Redesigning a nanobody against phosphocarrier protein HPr

The target was phosphocarrier protein HPr from Planctomycetia: MTMDEEPTRTRRVRIVNAYGLHMRPASKFVAIAKDFRSDIRVEHQGARVDGKSLLEMTCLAAECGTTIGLEARGPDADEALDALAGLVAAGFHMTEEDYAP

The starting nanobody, numbered sequentially like the target: QVKLQESGGGLVQPGGSLRLSCASSVPLSRFATMGWYRQAPGKQRELVAGIVARVHTDYADSVKGRFTISRDDAKNTVFLQMNSLTTEDTAVYYCNAIEFRGDDVGEYWGQGTQVTVSS

Modelled complex:
């Protein structure tokens, strides 16, 4: 931890949607993350990426059934983790319609 | 214990409107996400509309522009305004909410309310 204002908050959450963290779920995640002032990081299998970067998020390629680590640091960190973990737990609000061609 | 109770379903003609309500036994501020799902006979349950962090909404493509999810924290109630209804909207509609208590995840469902769109 190199910042001196706020401690880093963390939460682990399981990926539950069938195709995992692909472009569309990543886009939903990033859109929400950008509304928060906190620095957001996402960790999966040793890789740690910027949660506000769509490119980096899609590169994680986290699969259904795996766990990702959410990290937030800043004045709204707790609110950011609640929102982002909630989105992940809800399967990124993906439905069967979203997976159909 | 958390309870979600849907109301507002019924029979409506195509083109009509309904407003569904989901009353929560606890403050909505406890929930990380809330949403409306529906299930028609012989089909899998699907998301209709979701809300994250009070302001971030998601909608199924089939309902965009016709349905609106909203919440009233003072009344502990989530709403689904459904306009321009078609027979394809006929289903049981369920309210869902997710909360975190440390490492524990609480997921809650209402009992459902029937919406029937028929001439």
């Amino acid at each position: 931890m190199t910042m001196d204002e706020e401690p880093t908050r963390t939460r682990r959450v399981r990926i539950v949607n069938a195709y995992g963290l692909h472009m569309r779920p990543a886009s939903k995640f990033v859109a929400i993350a950008k509304d928060f002032r906190s620095d957001i990081r996402v960790e999966h299998q040793g890789a740690r990426v910027d949660g506000k970067s769509l490119l980096e998020m899609t590169c994680l390629a986290a699969e259904c059934g795996t766990t990702i680590g959410l990290e937030a640091r800043g004045p709204d960190a707790d609110e950011a983790l609640d929102a982002l973990a909630g989105l992940v737990a809800a399967g990124f609000h993906m439905t069967e319609e979203d997976y159909a061609p | 214990q958390v309870k979600l109770q849907e109301s507002g379903g019924g029979l409506v003609q195509p083109g009509g409107s309904l407003r569904l309500s989901c009353a929560s036994s606890v403050p909505l501020s406890r929930f990380a996400t809330m949403g409306w799902y529906r299930q028609a006979p012989g089909k899998q349950r699907e998301l209709v509309a979701g809300i994250v962090a009070r302001v971030h909404t998601d909608y199924a493509d089939s309902v965009k522009g016709r349905f609106t999810i909203s919440r009233d924290d003072a009344k502990n109630t989530v709403f689904l305004q459904m306009n321009s209804l078609t027979t394809e909207d006929t289903a049981v509609y369920y309210c869902n909410a997710i909360e975190f208590r440390g490492d524990d995840v609480g997921e809650y469902w209402g009992q459902g309310t029937q919406v029937t769109v028929s001439s």

All structures and binding outcomes here were produced by computation, and none was measured.

1. The first candidate, A32P with R54T, was predicted to improve binding. In the binder's CDR1, Ala32 had only grazed the target's Asp82 and Gly86, whereas the rigid proline ring rested against Asp82. Position 54 in CDR2 made no lasting contact as either residue. Elsewhere, binder Asp103 gained a hydrogen bond to the backbone of target Arg12, while binder Asp61 lost its salt bridge to target Arg24. Neither substitution could take sole credit, and both passed into the current lead.

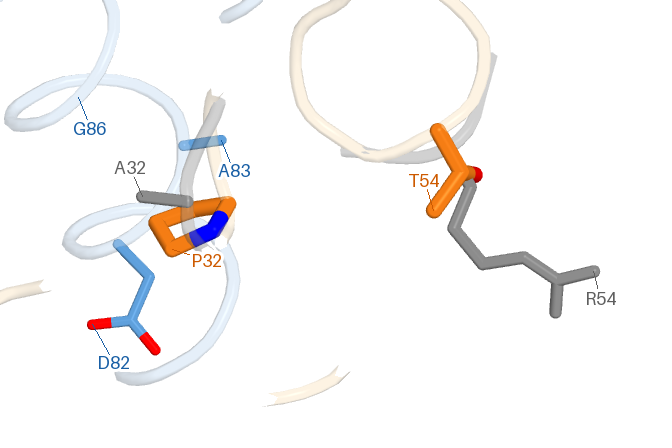
A32P and R54T near target Asp82, Ala83 and Gly86, with old side chains in gray, new ones in orange and target residues in blue. Throughout, dashed lines are the polar contacts of just the one model drawn; the text counts only contacts that most of the models share.

2. Together, G50S, H56T and G102Q were computed to be strongly unfavorable. The model could no longer place the nanobody reliably. The binder's two glycines had scarcely met the target, but its His56, in CDR2, had lain against target Ile32 and hydrogen-bonded to target Asp35. A shorter threonine might not have spanned that gap, although replacing the glycines could also have strained the loops.

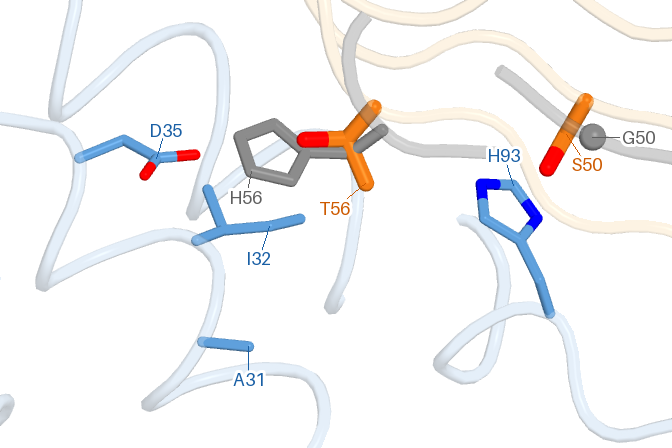
H56T and G50S with target Ala31, Ile32, Asp35 and His93.

3. D103E, in CDR3, was predicted to be harmless, leaving binding about the same. The aspartate had pressed against target Arg12 and hydrogen-bonded to its backbone, while the longer glutamate merely brushed it. That bond therefore seemed dispensable, at least with the negative charge preserved near the arginine. The current lead kept Asp103.

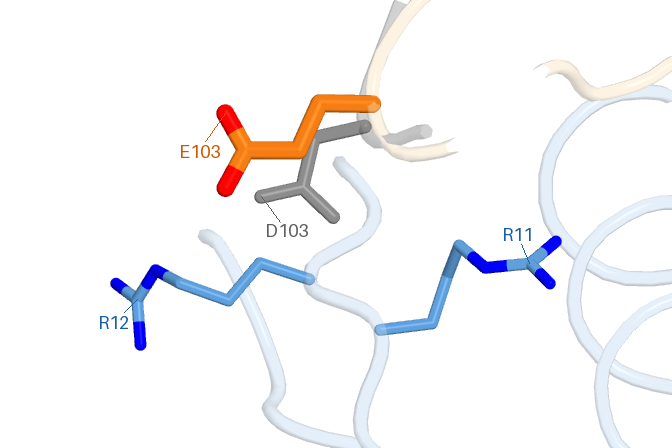
D103E beside target Arg11 and Arg12.

4. The combination of T33Y, Y59L and F100H was predicted to impair binding severely. No dependable binding mode emerged. Binder Thr33 had sat against Gly86 in a target helix, where a tyrosine may have been too bulky. Binder Phe100 had covered the target's Arg11, Val13, Ala85, Gly86 and Ala89, a largely nonpolar patch perhaps less suited to histidine. Binder Tyr59 had only skimmed target Thr95.

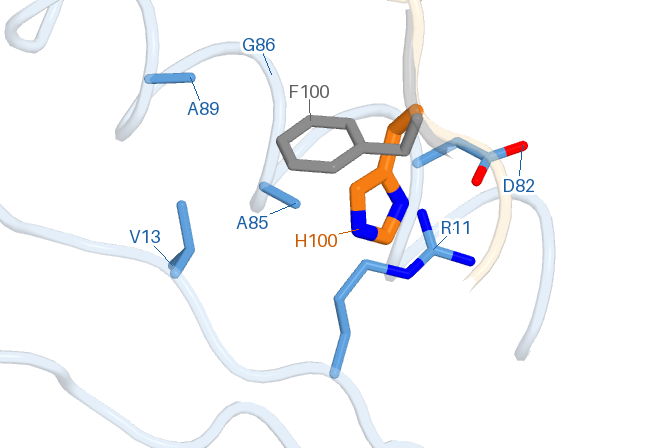
F100H, laid onto the earlier design's pose, with target Arg11, Val13, Ala85, Gly86 and Ala89.

5. Three CDR2 substitutions, I51W, V52A and D58S, were computed to be highly unfavorable. The position of the nanobody became uncertain. Its Val52 had nestled among target Ile32, Ala83 and Leu87, and its Asp58 had lain against target His93 and formed a salt bridge with target Lys28. Alanine offered less hydrophobic surface and serine no charge, while tryptophan added bulk where there had been little contact. Any of these could have contributed.

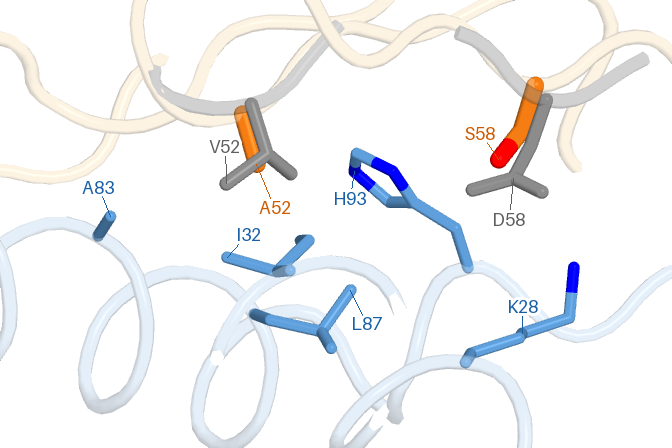
V52A and D58S with target Lys28, Ile32, Ala83, Leu87 and His93.

6. On its own, T57I was predicted to be harmless, with no appreciable change in binding. Neither side chain at this CDR2 position stayed in contact with the target, which probably explained the indifference. The substitution was not retained at this point.

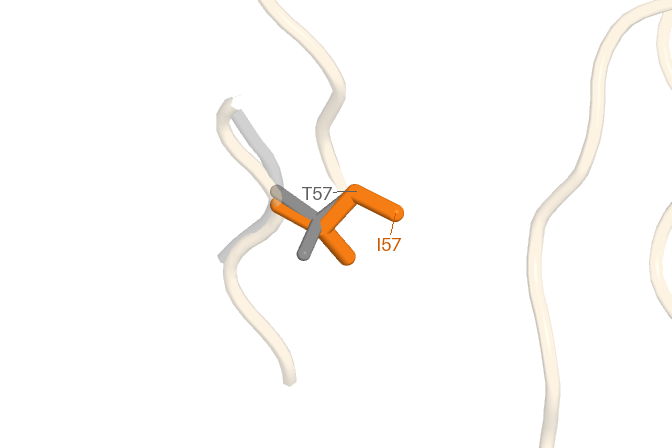
T57I, with no target residue close enough to be drawn.

7. Combining A53I, T57I and F100I was predicted to be helpful. In the binder's CDR2, Ile53 settled against target Phe36 and Ala83, which alanine had hardly reached, and Ile57 again made no steady contact. In CDR3, Ile100 gave up the target's Arg11, Val13 and Ala89, kept Ala85 and Gly86, and added Asp82, while binder Val105 picked up target Ala89. A closer hydrophobic fit was a plausible reason, though this candidate could not apportion the gain. All three substitutions entered the current lead.

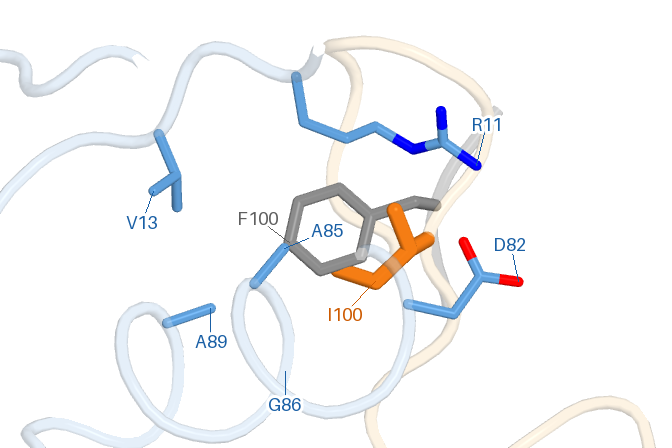
F100I among target Arg11, Val13, Asp82, Ala85, Gly86 and Ala89.

8. The single substitution V55G was computed to be favorable. Valine had only grazed target Asp35, and glycine made no lasting contact, so the benefit appeared indirect. Binder Thr54 now leaned on target Phe36, and binder His56 on target Ala31 and Asp35, although binder Val52 drew away from target Ala83 and Leu87. Glycine permits backbone angles that valine resists, and it may have let CDR2 settle more comfortably. This candidate became the current lead.

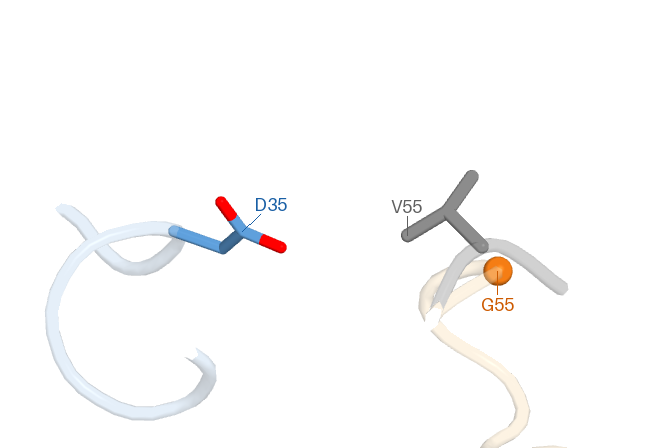
V55G next to target Asp35.

9. V52I, Y59F and I100L were together predicted to be very harmful. Binder residue 52 shifted from target Ile32 to Leu87 and His93, and binder His56 lost its hold on target Ala31 and Asp35, including the hydrogen bond. Binder Leu100 touched target Arg11, Asp82 and Ala85 but left Gly86, while binder Phe59 skimmed target Thr95 as tyrosine had. Despite a new hydrogen bond from binder Thr33 to target His93, these conservative substitutions seemed to have disturbed a fit that depended on shape.

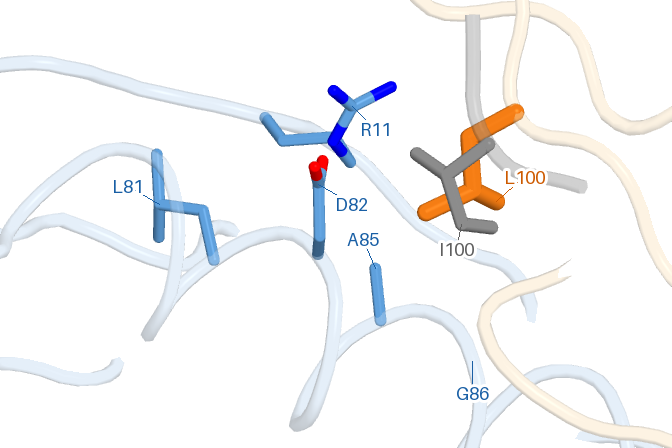
I100L with target Arg11, Leu81, Asp82, Ala85 and Gly86.

10. With T54S, I100Q and D103K, the candidate was predicted to bind far more poorly. The model found no convincing arrangement of the complex. Serine removed a methyl group from the binder residue resting on target Phe36, and glutamine put a polar group where isoleucine had covered target Ala85 and Gly86. Lysine reversed the charge beside target Arg12, so repulsion was another possible cause.

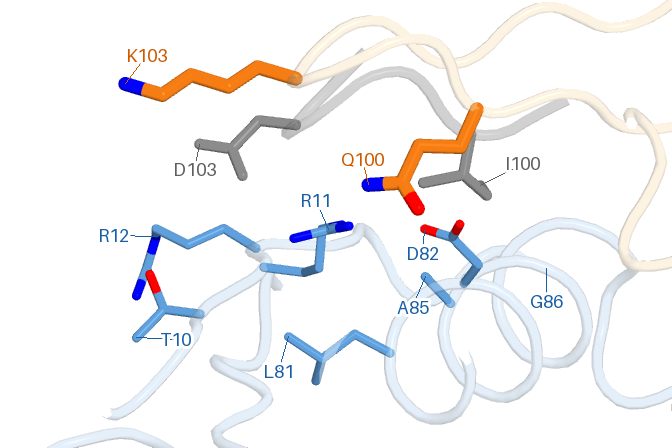
I100Q and D103K, laid onto the earlier design's pose, with target Arg11, Arg12, Ala85 and Gly86.

11. P32N and T33F in CDR1, along with T54S, were computed to be strongly unfavorable. Again the nanobody had no trustworthy placement. Its Pro32 had rested on target Asp82, and its Thr33 had fitted against target Gly86 and hydrogen-bonded to that residue's backbone. Phenylalanine could not supply the hydroxyl and, like the earlier tyrosine, may have crowded the helix. Neither aromatic residue was tried alone, however.

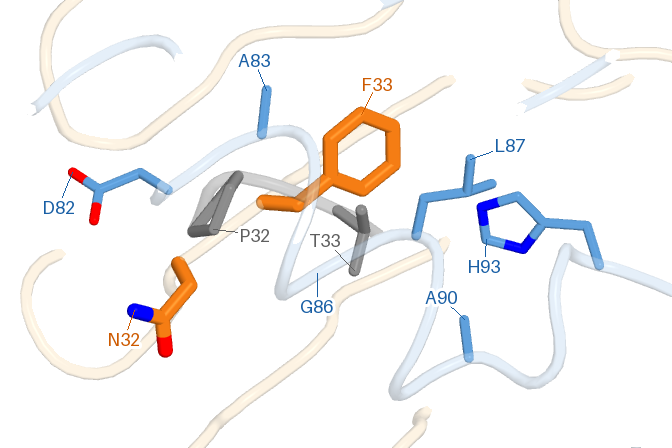
T33F and P32N with target Asp82, Gly86, Leu87 and His93.

12. Pairing V52M with D103W was predicted to impair binding. Binder Met52 kept target Ile32 and reached Ala83, Leu87 and His93 as well, and binder Thr33 gained a hydrogen bond to that histidine. Tryptophan still lay against target Arg12, but without the aspartate's charge or backbone hydrogen bond. The extra contacts evidently did not compensate, though which substitution did the damage remained open.

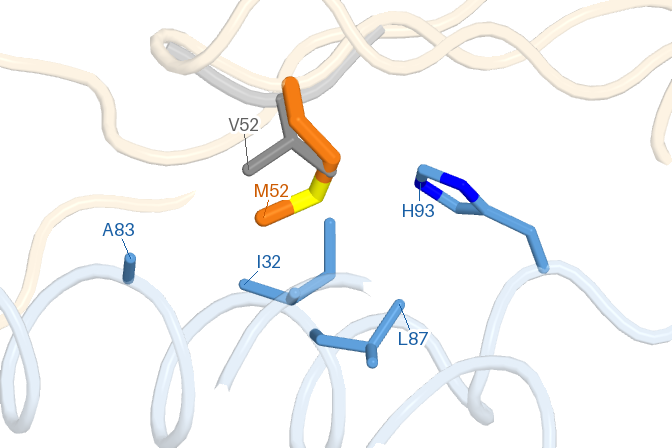
V52M among target Ile32, Ala83, Leu87 and His93.

13. T54K and D103Y were predicted to be severely harmful as a pair. Yet binder Lys54 touched both Asp35 and Phe36 of the target, and binder Tyr103 lay along target Arg11 and Arg12 and hydrogen-bonded to target Thr10. The Arg12 backbone bond was lost, as were the acidic charge at position 103 and the hydrogen bond from binder Asp58 to target His93. The contacts did not fully explain so large a decline.

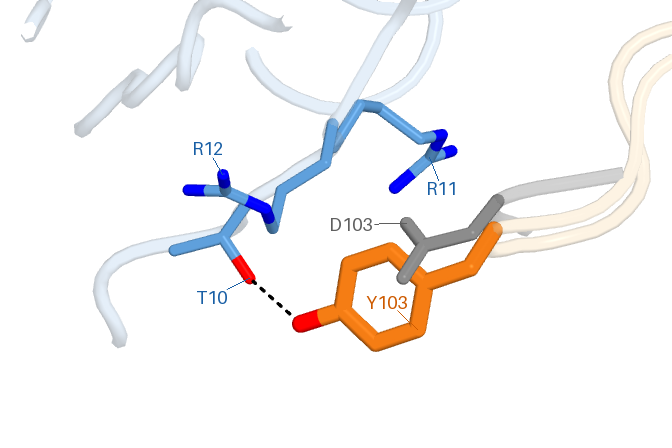
D103Y beside target Thr10, Arg11 and Arg12.

14. Restoring the original residue with I100F was computed to be highly unfavorable. The ring kept target Ala85 and Gly86 and regained Arg11 and Val13. However, binder Asp103 no longer pressed against target Arg12, and binder His56 slipped off target Ala31. As the only substitution, it showed that the model preferred isoleucine in this background, perhaps because the larger ring displaced contacts elsewhere.

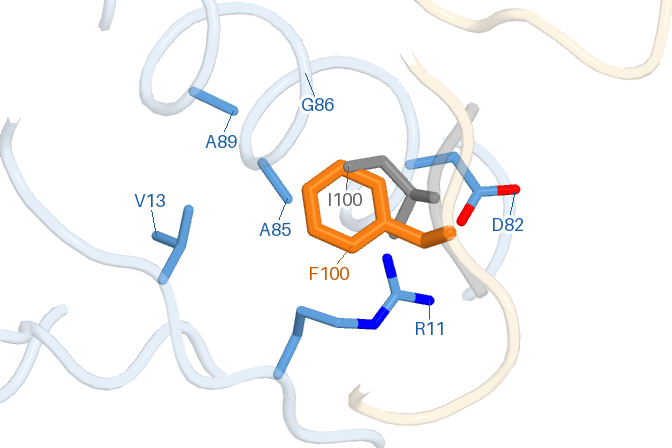
I100F with target Arg11, Val13, Ala85 and Gly86.

15. Y59S with D103L was predicted to impair binding. Serine lost the tyrosine's faint contact with target Thr95, leucine let go of target Arg12, and binder Asp58 lost its hydrogen bond to target His93. Since glutamate had been tolerated at position 103 with little contact, the missing charge may have mattered, but an effect of Y59S could not be excluded.

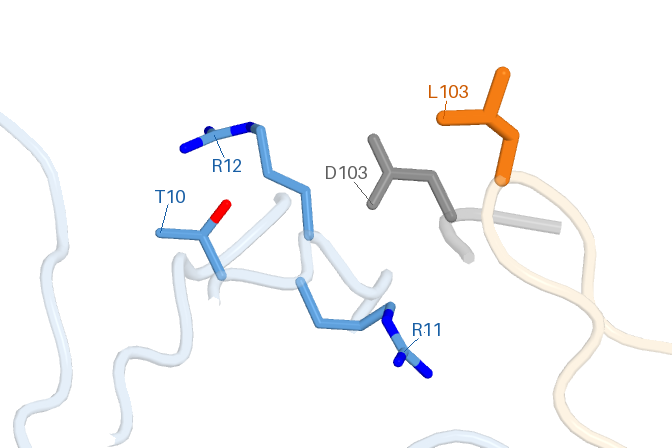
D103L near target Thr10, Arg11 and Arg12.

16. M34P, I51N and G102R were jointly computed to be unfavorable. Binder positions 34 and 51 only brushed target His93 before and after, and binder Arg102 lost the glycine's slight contact with target Arg11. Binder Thr33 gained contact with target Leu87, but binder Asp103 left target Arg12 and binder Asp58 lost its bond to His93. The substitutions may have reshaped the loops that supported these residues.

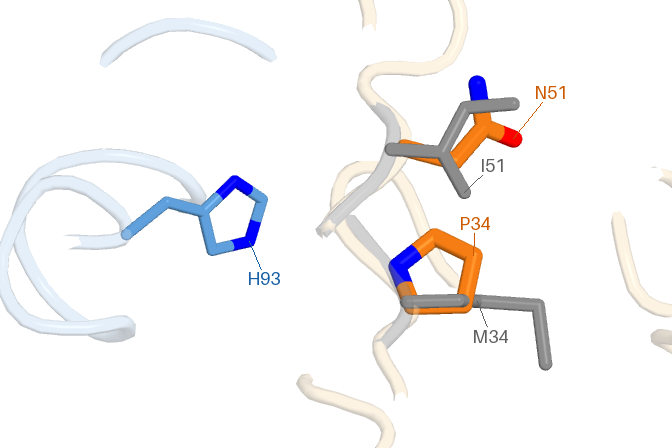
M34P and I51N near target His93.

The best design overall was candidate 8, which carried A32P, A53I, R54T, V55G, T57I and F100I. It was predicted to bind far better than the starting nanobody, with a confidently modelled interface.

Its sequence was: QVKLQESGGGLVQPGGSLRLSCASSVPLSRFPTMGWYRQAPGKQRELVAGIVITGHIDYADSVKGRFTISRDDAKNTVFLQMNSLTTEDTAVYYCNAIEIRGDDVGEYWGQGTQVTVSS

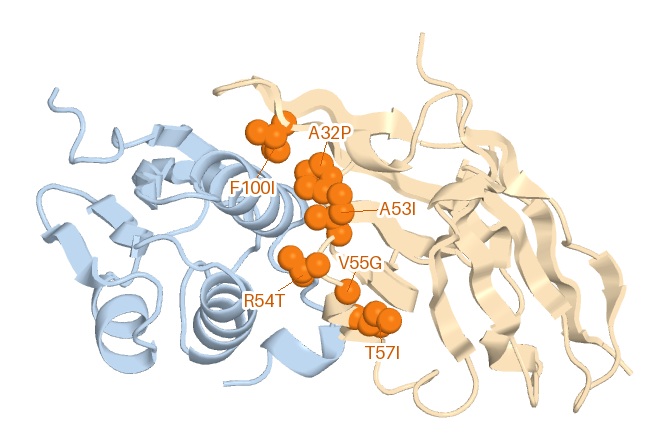
The final complex, with the target in pale blue, the binder in pale orange and the side chains that differ from the start as orange spheres.

The predictions favored compact side chains along the target helix from Asp82 to Ala90. There the binder placed Pro32 on Asp82, the hydrogen-bonding Thr33 on Gly86, Ile100 on Ala85 and Gly86, and the hydrophobic Ile98 and Val105 around Ala89. On the target's other face of the site, they favored binder Val52 against Ile32, Thr54 against Phe36 and His56 bonded to Asp35, with glycine at binder position 55. Acidic binder residues suited the target's basic ones: Asp58 paired with Lys28 and also bonded to His93, and either aspartate or glutamate at 103 served near Arg12. The binder's framework added Leu47 against target His93 and Thr95.

The predictions argued against aromatic bulk at binder positions 33 and 100, resizing Val52, and giving up His56 or the acids at 58 and 103. Most of those warnings came from combined substitutions, and only the preferences for Gly55 over valine and Ile100 over phenylalanine were isolated. Throughout, a side chain that touched more of this target was no guarantee of better predicted binding.